# Reshaping a nanobody against homogentisate 1,2-dioxygenase

The starting design is a nanobody that rests all three CDR loops on homogentisate 1,2-dioxygenase from Bradyrhizobium. Every structure and binding outcome here is a computed prediction, not an assay result.

Target: MKVEIDWTVWCSGQKADHKMDNQSRARIKSKGRLALASALAFCVCTGAARAEDGCGKFAWPVMQEREAMSAQGQPALASGASIEPGSGQAFKLLLRPSADAEFVMQPERKSRIENWRGGIVRLPAPPQAGVYQVTLSDEAWVDVVQNGGYARSIGSTGRSDCPGLRKSIRFDVASNPIVLQISGASVDVMSIVAGPAR

Starting nanobody, numbered sequentially like the target: QVQLQESGGGLVQAGGSLRLSCAASGSIFSFLNNGWYRQAPGKQRELLASIDSDGDIDYADSVKDRFTISRDNAKNTVYLQINSLKPEDTAVYYCNSWLRLGAGTKEDYWGQGTQVTVSS

Predicted starting complex, target first:
């Protein structure tokens, strides 16, 4: 049974200090980690930033991707899975601890995050060489691997103020099978839309 | 899509031991973070122990010298060894698994619970 627990912090906000980017709502249930900090964050004061304001400010259109990433009912794929030709471009990917990620090539950028998660998914060859777009729900580093080498990243765009969609990257790819590598993530599950750019 | 089933509870005398098991269905066990909770009648549910997918373990202070959590990925099973049982350990024990999502949210899975009763 899936239990969805939504605690809206009394205001979303502050505390805990961090500061962080702790701005999110703590949404989640406490699993009874002992006493919750008594920090009654005065979240009301942070003013609900207009969380949707950033969704129109990406460098290229991503609203279809955001809608696809929010669709319900998609099973999460284990890292290492292959996606069949003709499947939809949106999926969830389960990520592993960094030591277990089984990358086919080392990520081009090393993460400074301790205990980061990563993983791979194998994608069918695009029908033609060209621009390939990878859009993510959360922050991570992305490599596109083809033919034993990295496809060139030709641009990226990211916002922290669009719920459900953190960044989109474009790559110059050949019409060969792709291994998509995700590294440096702080989540266990990531939503991804990957396919030829429109 | 994960279903969890606890077993191993029962009646035991004070000072005794039990080993609780939590079998997980599905192919994603190795990605899960796991925990054991209990709830005594009239009390709030409390976290006893957790083991994340890295193998990092945490215990509540009230049980850390008597309880041991472990995980066997080959059997898709999480265990809680509970030793030196006291009458106040009487409760329903629940297995929980979760995946962290962005924005501090989680996807949780819960078992139905197994009763542990400790007689004096």
């Amino acid at each position: 049974m899936k239990v969805e627990i939504d605690w809206t912090v009394w205001c979303s906000g502050q505390k805990a200090d961090h500061k962080m980017d702790n701005q999110s709502r703590a949404r989640i249930k406490s699993k009874g980690r002992l006493a919750l900090a008594s920090a009654l964050a005065f979240c009301v004061c942070t003013g609900a930033a207009r969380a949707e304001d950033g969704c129109g400010k990406f460098a290229w259109p991503v609203m279809q991707e955001r809608e696809a990433m929010s669709a319900q009912g998609q099973p999460a794929l284990a890292s290492g899975a292959s996606i069949e030709p003709g499947s939809g471009q949106a999926f969830k990917l389960l990520l592993r601890p960094s030591a277990d990620a089984e990358f086919v090539m080392q990520p081009e950028r090393k993460s400074r995050i301790e205990n980061w998660r990563g993983g791979i998914v194998r994608l069918p060859a695009p029908p033609q060489a060209g621009v390939y777009q990878v859009t993510l729900s959360d922050e991570a580093w992305v490599d596109v691997v083809q033919n034993g080498g990295y496809a060139r990243s030709i641009g990226s765009t990211g916002r922290s103020d669009c719920p459900g969609l953190r960044k989109s990257i474009r790559f110059d790819v050949a019409s060969n099978p792709i291994v998509l590598q995700i590294s440096g993530a702080s989540v266990d599950v990531m939503s991804i839309v990957a396919g030829p750019a429109r | 899509q994960v279903q969890l089933q606890e077993s191993g509870g029962g009646l035991v005398q004070a000072g005794g031991s039990l080993r609780l098991s939590c079998a997980a269905s599905g192919s994603i066990f190795s990605f899960l973070n796991n925990g054991w909770y209990r709830q005594a009648p009239g009390k709030q549910r409390e976290l006893l122990a957790s083991i994340d997918s890295d193998g990092d373990i945490d215990y509540a202070d009230s049980v850390k010298d008597r309880f041991t959590i472990s995980r066997d990925n080959a059997k898709n099973t999480v265990y809680l060894q509970i030793n030196s049982l006291k009458p106040e350990d009487t409760a329903v024990y629940y297995c929980n698994s979760w995946l962290r999502l962005g924005a501090g949210t989680k996807e949780d899975y819960w078992g139905q619970g197994t009763q542990v009763t400790v007689s004096s």

In CDR1, I28 and F31 lie against target L94, and N33 hydrogen-bonds to target D188. In CDR2, S53 and D54 engage target R117, while D58 pairs with target R33. In CDR3, L99 and L101 touch target V189, and R100 holds target D188.

Each trial alters the nanobody and is compared with the template, the best design so far.

## D52->E

Does binding get better or worse with D52->E in CDR2?

Prediction: Better, most likely. Aspartate only grazes target R117, while the longer glutamate forms salt bridges with target K19 and R117, suggesting that reach matters. As the pose shifts, S53 trades its hydrogen bond to R117 for contact with target P97. E52 enters the template.

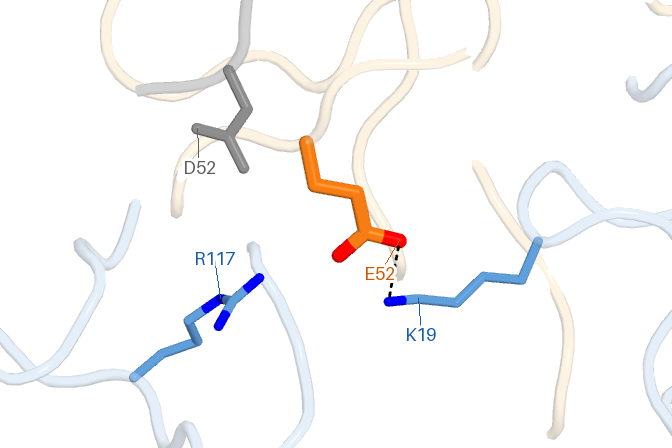
D52->E beside target K19 and R117, with the old side chain gray, the new one orange and target residues blue. Only one of the repeated predictions is pictured each time, with dashes for its possible hydrogen bonds; the discussion ignores those that don't recur across predictions.

## F31->I

Is the interaction likely to be reinforced by F31->I in CDR1?

Prediction: No, likely badly undermined. Phenylalanine covers target A78, S79, L94, L95 and R96, but with isoleucine no reliable pose emerges. A branched side chain probably cannot replace the broad, flat ring.

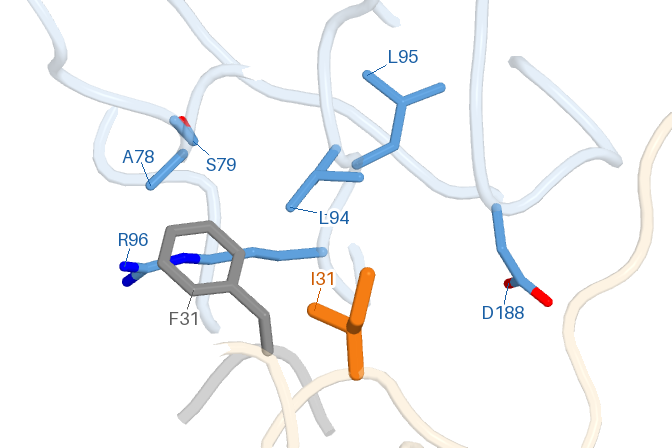
F31->I near target A78, S79, L94, L95 and R96.

## I28->E, D54->M and D56->E

Do I28->E, D54->M and D56->E strengthen or weaken the complex?

Prediction: They weaken it greatly, leaving its arrangement uncertain. Position 28 brings a charge to greasy target L94, position 54 gives up the acid that pairs with target R117, and position 56 only brushed target K19. The first two are plausible causes, but this trial cannot separate them.

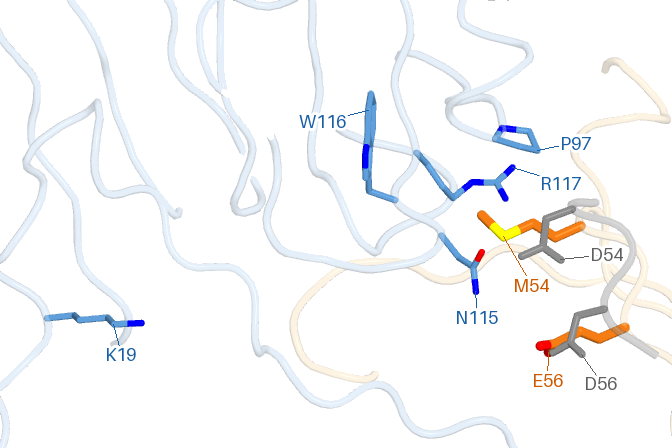
D54->M and D56->E near target K19, P97 and R117.

## F31->Y

Is binding worse or better with F31->Y?

Prediction: Better, most likely. Tyrosine keeps the ring's contacts and adds hydrogen bonds to target R96 and the backbone of target S79. Its hydroxyl seems to suit the polar edge of this patch. Y31 is carried forward.

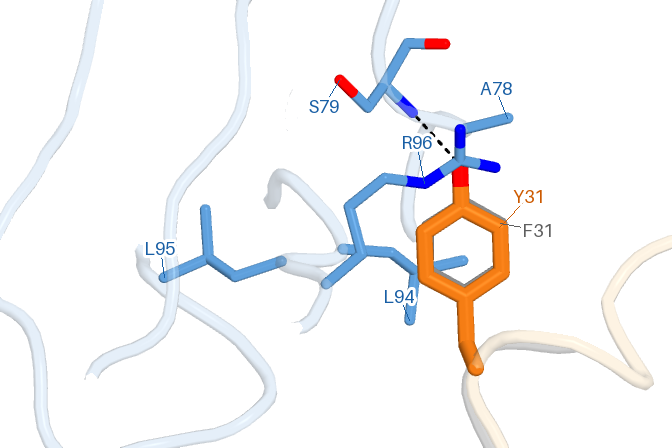
F31->Y among target A78, S79, L94, L95 and R96.

## D56->S and A103->G

Are D56->S in CDR2 and A103->G in CDR3 likely to reinforce the interaction?

Prediction: Yes, likely reinforced. Position 56 has no lasting contact before or after, and G103 gains only a glancing one with target D138. The pose moves, but the contacts do not explain the gain. Both substitutions stay.

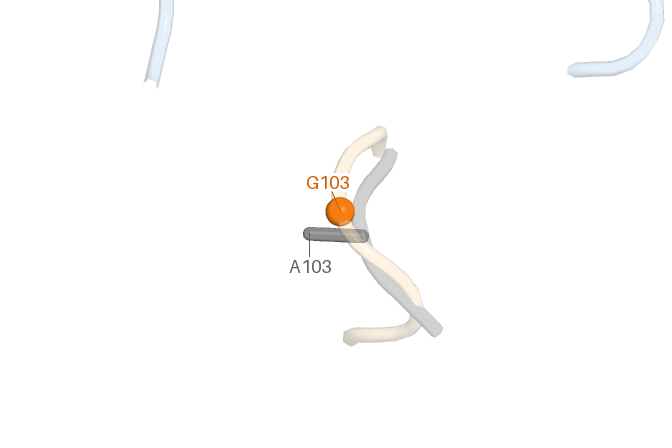
A103->G, with no target residue close enough to draw.

## R100->V and G102->R

Do R100->V and G102->R in CDR3 strengthen or weaken the complex?

Prediction: They weaken it sharply, and no convincing pose remains. R100 makes a salt bridge with target D188 and backbone hydrogen bonds to D188 and V189. Valine cannot supply the charge, and arginine may crowd the spot where G102 skims target D138 and V187. Either could be responsible.

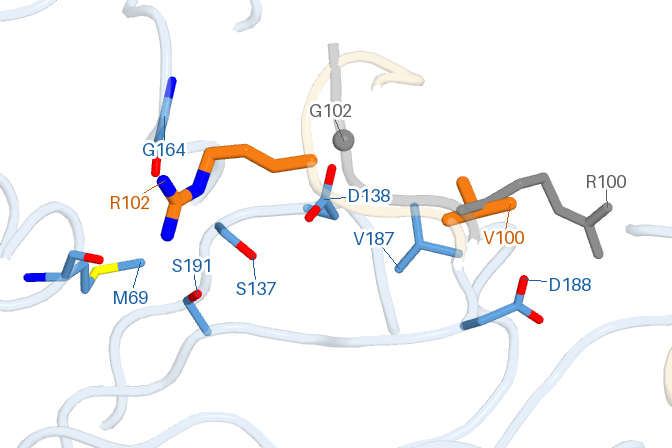
R100->V and G102->R laid onto the earlier pose, near target D138, V187 and D188.

## D54->W

Does binding get worse or better with D54->W?

Prediction: Much worse, most likely. Tryptophan keeps contact with target P97 and reaches target N115, but the salt bridge to target R117 goes. E52 also loses its bridge to R117, so the bulky ring may be displacing the loop.

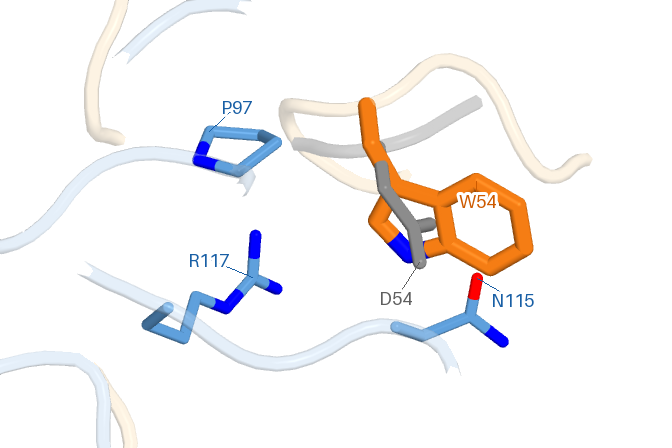
D54->W beside target P97, N115 and R117.

## D54->E, S56->R and L101->V

Is the interaction likely to be reinforced by D54->E, S56->R and L101->V?

Prediction: No, likely heavily undermined. E54 still meets target P97 and pairs with target R117, V101 still touches target V189, and position 56 remains unengaged. The pose changes, but the contacts leave the loss unexplained.

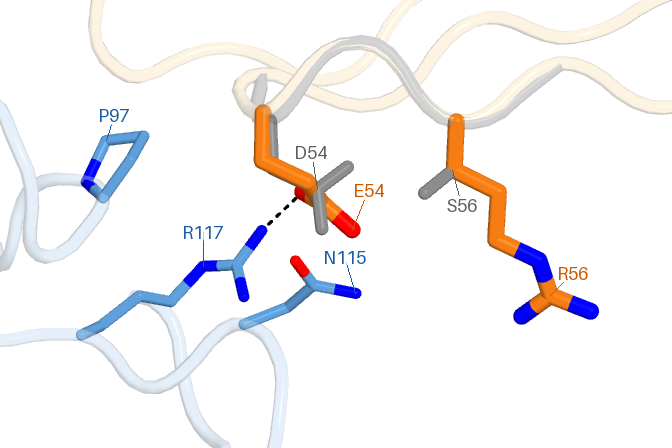
D54->E and S56->R near target P97, N115 and R117, with the old binder laid onto the new pose.

## Y31->G and N33->R

Do Y31->G and N33->R in CDR1 strengthen or weaken the complex?

Prediction: They weaken it severely, with no dependable pose. Glycine strips away the ring lying on target L94, L95 and R96. Arginine could in principle pair with target D188, but may be too long for the place where N33 bonds to it.

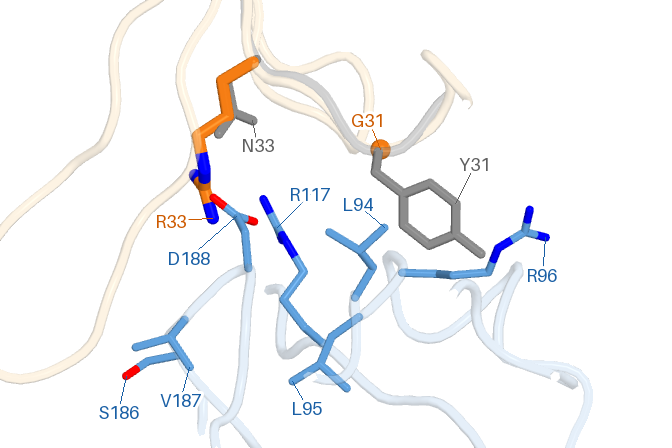
Y31->G and N33->R laid onto the earlier pose, near target L94, R96 and D188.

## D54->M

Is binding better or worse with D54->M alone?

Prediction: Far worse, most likely. Methionine lies against target P97, N115 and R117 but cannot form a salt bridge. Since tryptophan also fares poorly, as does the variant containing glutamate, the site may prefer aspartate's short length as well as its charge.

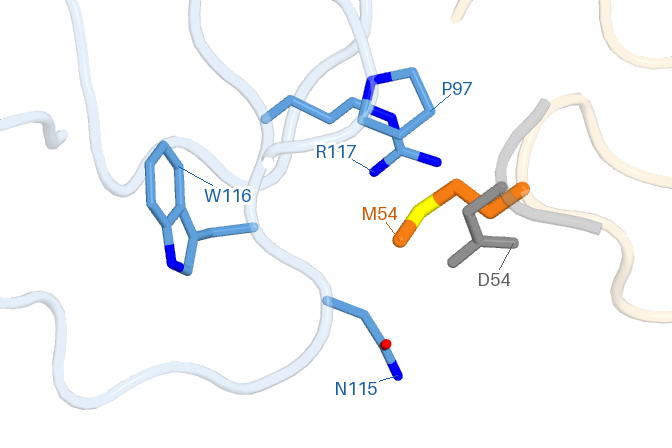
D54->M beside target P97, N115, W116 and R117.

## I28->L, Y31->M and S53->I

Are I28->L, Y31->M and S53->I likely to reinforce the interaction?

Prediction: No, likely deeply undermined. Positions 28 and 53 keep their contacts with target L94 and P97, respectively. M31 loses tyrosine's hydrogen bonds and its contact with target S79 and L95, while L101 slips off target V189. The missing ring is the likeliest cause, though it is not isolated.

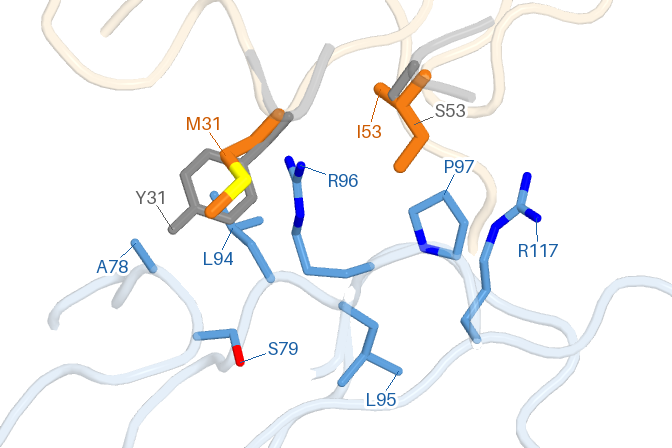
Y31->M and S53->I near target S79, L94, R96 and P97, with the old binder laid onto the new pose.

## L32->F, I57->T and T105->R

Do L32->F, I57->T and T105->R, one in each CDR, strengthen or weaken the complex?

Prediction: They strengthen it. None of these positions touches the target consistently before or after, and the shifted pose even separates L101 from target V189. The contacts offer no explanation. All three join the template.

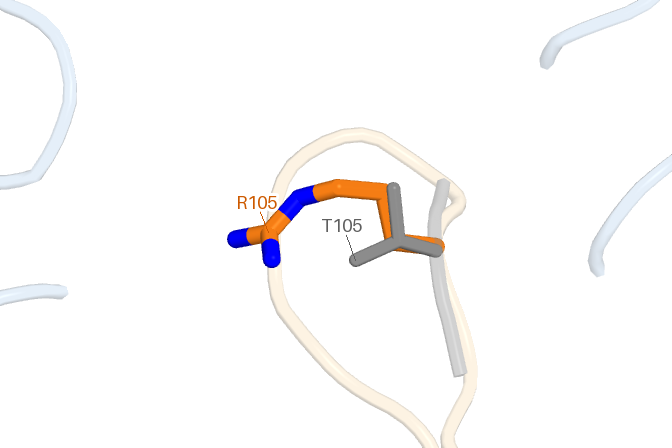
T105->R, with the old binder laid onto the new pose and no target residue close enough to draw.

## N33->K, K106->N and Y109->V

Does binding get worse or better with N33->K, K106->N and Y109->V?

Prediction: Much worse, most likely, and the pose is in doubt. Of the replaced residues, only N33 has a steady contact, its hydrogen bond to target D188. Like arginine, lysine may be too long there despite its complementary charge, though the CDR3 substitutions could also matter.

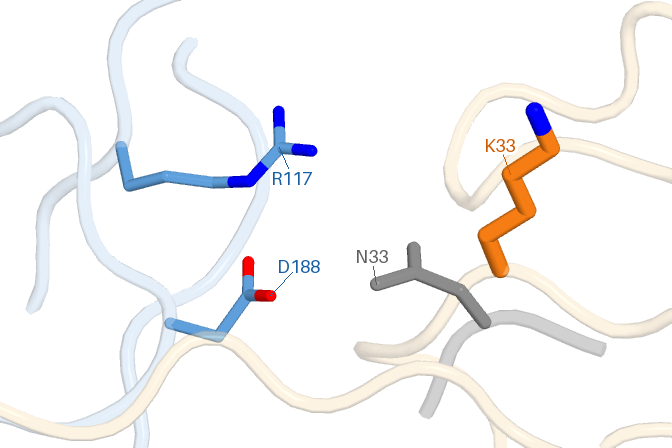
N33->K near target R117 and D188.

## Y31->T, S50->G and G104->E

Is the interaction likely to be reinforced by Y31->T, S50->G and G104->E?

Prediction: No, likely badly undermined, with no trustworthy pose. S50 and G104 have no steady contacts to lose. Threonine has a hydroxyl but is probably too short to bridge target S79 and R96 as tyrosine does.

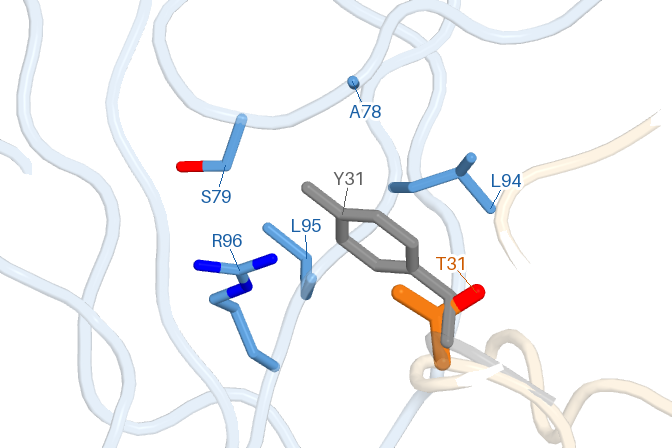
Y31->T laid onto the earlier pose, near target A78, S79, L94, L95 and R96.

## L99->V

Does L99->V in CDR3 strengthen or weaken the complex?

Prediction: It weakens it. The shorter valine stays on target D188 and V189 but no longer reaches target L94. D54, whose salt bridge to target R117 has lapsed in the template, regains it, apparently without making up for the lost hydrophobic contact.

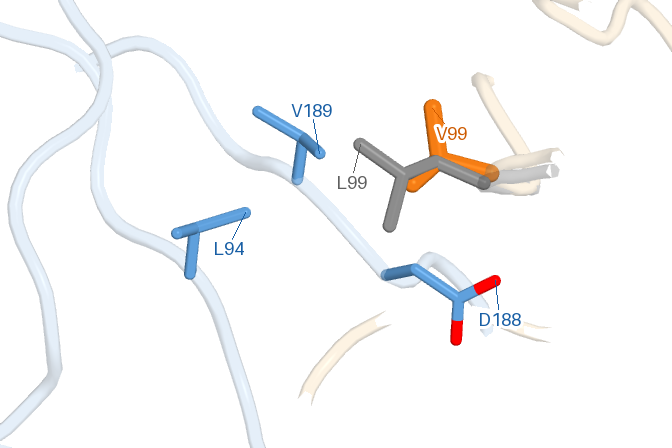
L99->V beside target L94, D188 and V189.

## Y31->E, W98->Y and R105->K

Is binding better or worse with Y31->E, W98->Y and R105->K?

Prediction: Far worse, most likely, and no credible pose is found. W98 and R105 make no regular target contact. Glutamate might attract target R96, but probably covers target A78, L94 and L95 poorly compared with a ring.

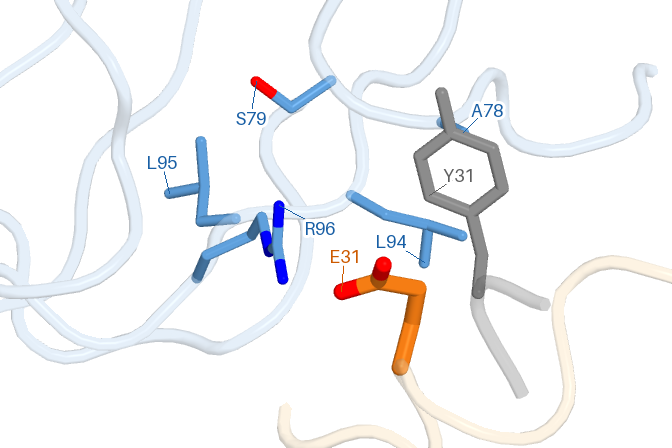
Y31->E near target A78, S79, L94, L95 and R96.

## I28->L, S53->N and K106->R

Are I28->L, S53->N and K106->R likely to reinforce the interaction?

Prediction: Yes, likely reinforced. L28 keeps target L94 and adds target A78. N53 stays on target P97 and gains hydrogen bonds to target R117 and D188, fitting for an amide that can both accept and donate. Position 106 remains unengaged. No substitution can take sole credit, and all are kept.

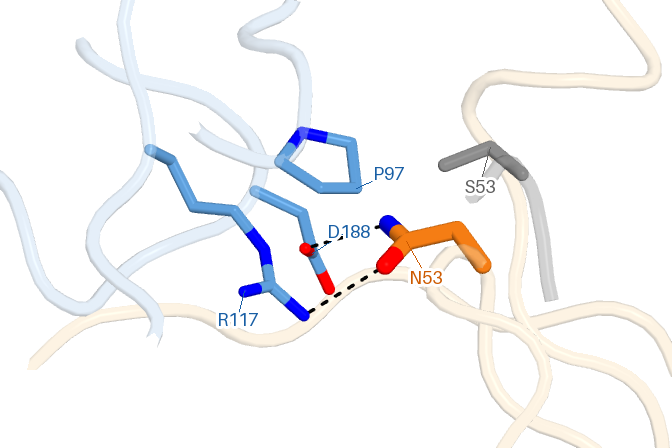
S53->N beside target P97, R117 and D188.

## What the target wants

The best design overall carries I28->L, F31->Y, L32->F, D52->E, S53->N, D56->S, I57->T, A103->G, T105->R and K106->R. It is predicted to bind far better than the start, with a confidently modelled interface.

Final nanobody: QVQLQESGGGLVQAGGSLRLSCAASGSLFSYFNNGWYRQAPGKQRELLASIENDGSTDYADSVKDRFTISRDNAKNTVYLQINSLKPEDTAVYYCNSWLRLGGGRREDYWGQGTQVTVSS

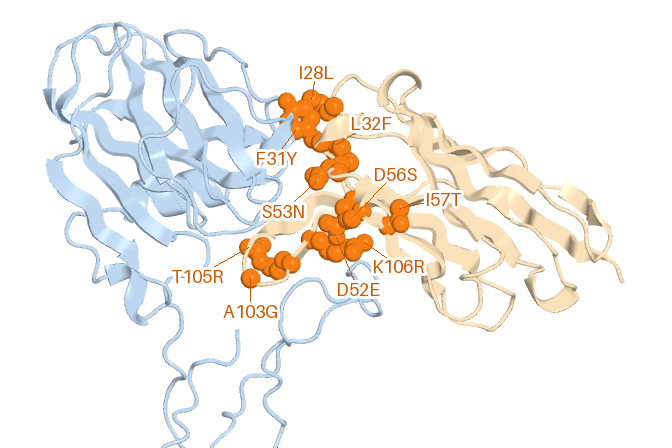
The whole final complex, with the target pale blue, the binder pale orange and side chains that differ from the start as orange spheres.

Around target L94, the predictions favor an aromatic ring at binder position 31, preferably tyrosine for its hydrogen bonds to target S79 and R96. Hydrophobic residues at 28 and 99 complete the patch, with leucine's reach preferred over valine's at 99.

Around target R117 and D188, they favor compact polar side chains at binder positions 33, 53 and 54, here two asparagines and an aspartate, plus R100, which holds D188 through both backbone and charge. E52 helps early on, but neither it nor D54 retains a salt bridge in the final pose.

The predictions argue against removing the ring at 31, enlarging 54 or shortening 99. Less certainly, because those substitutions come with others, they also discourage a long basic residue at 33 or giving up the arginine at 100.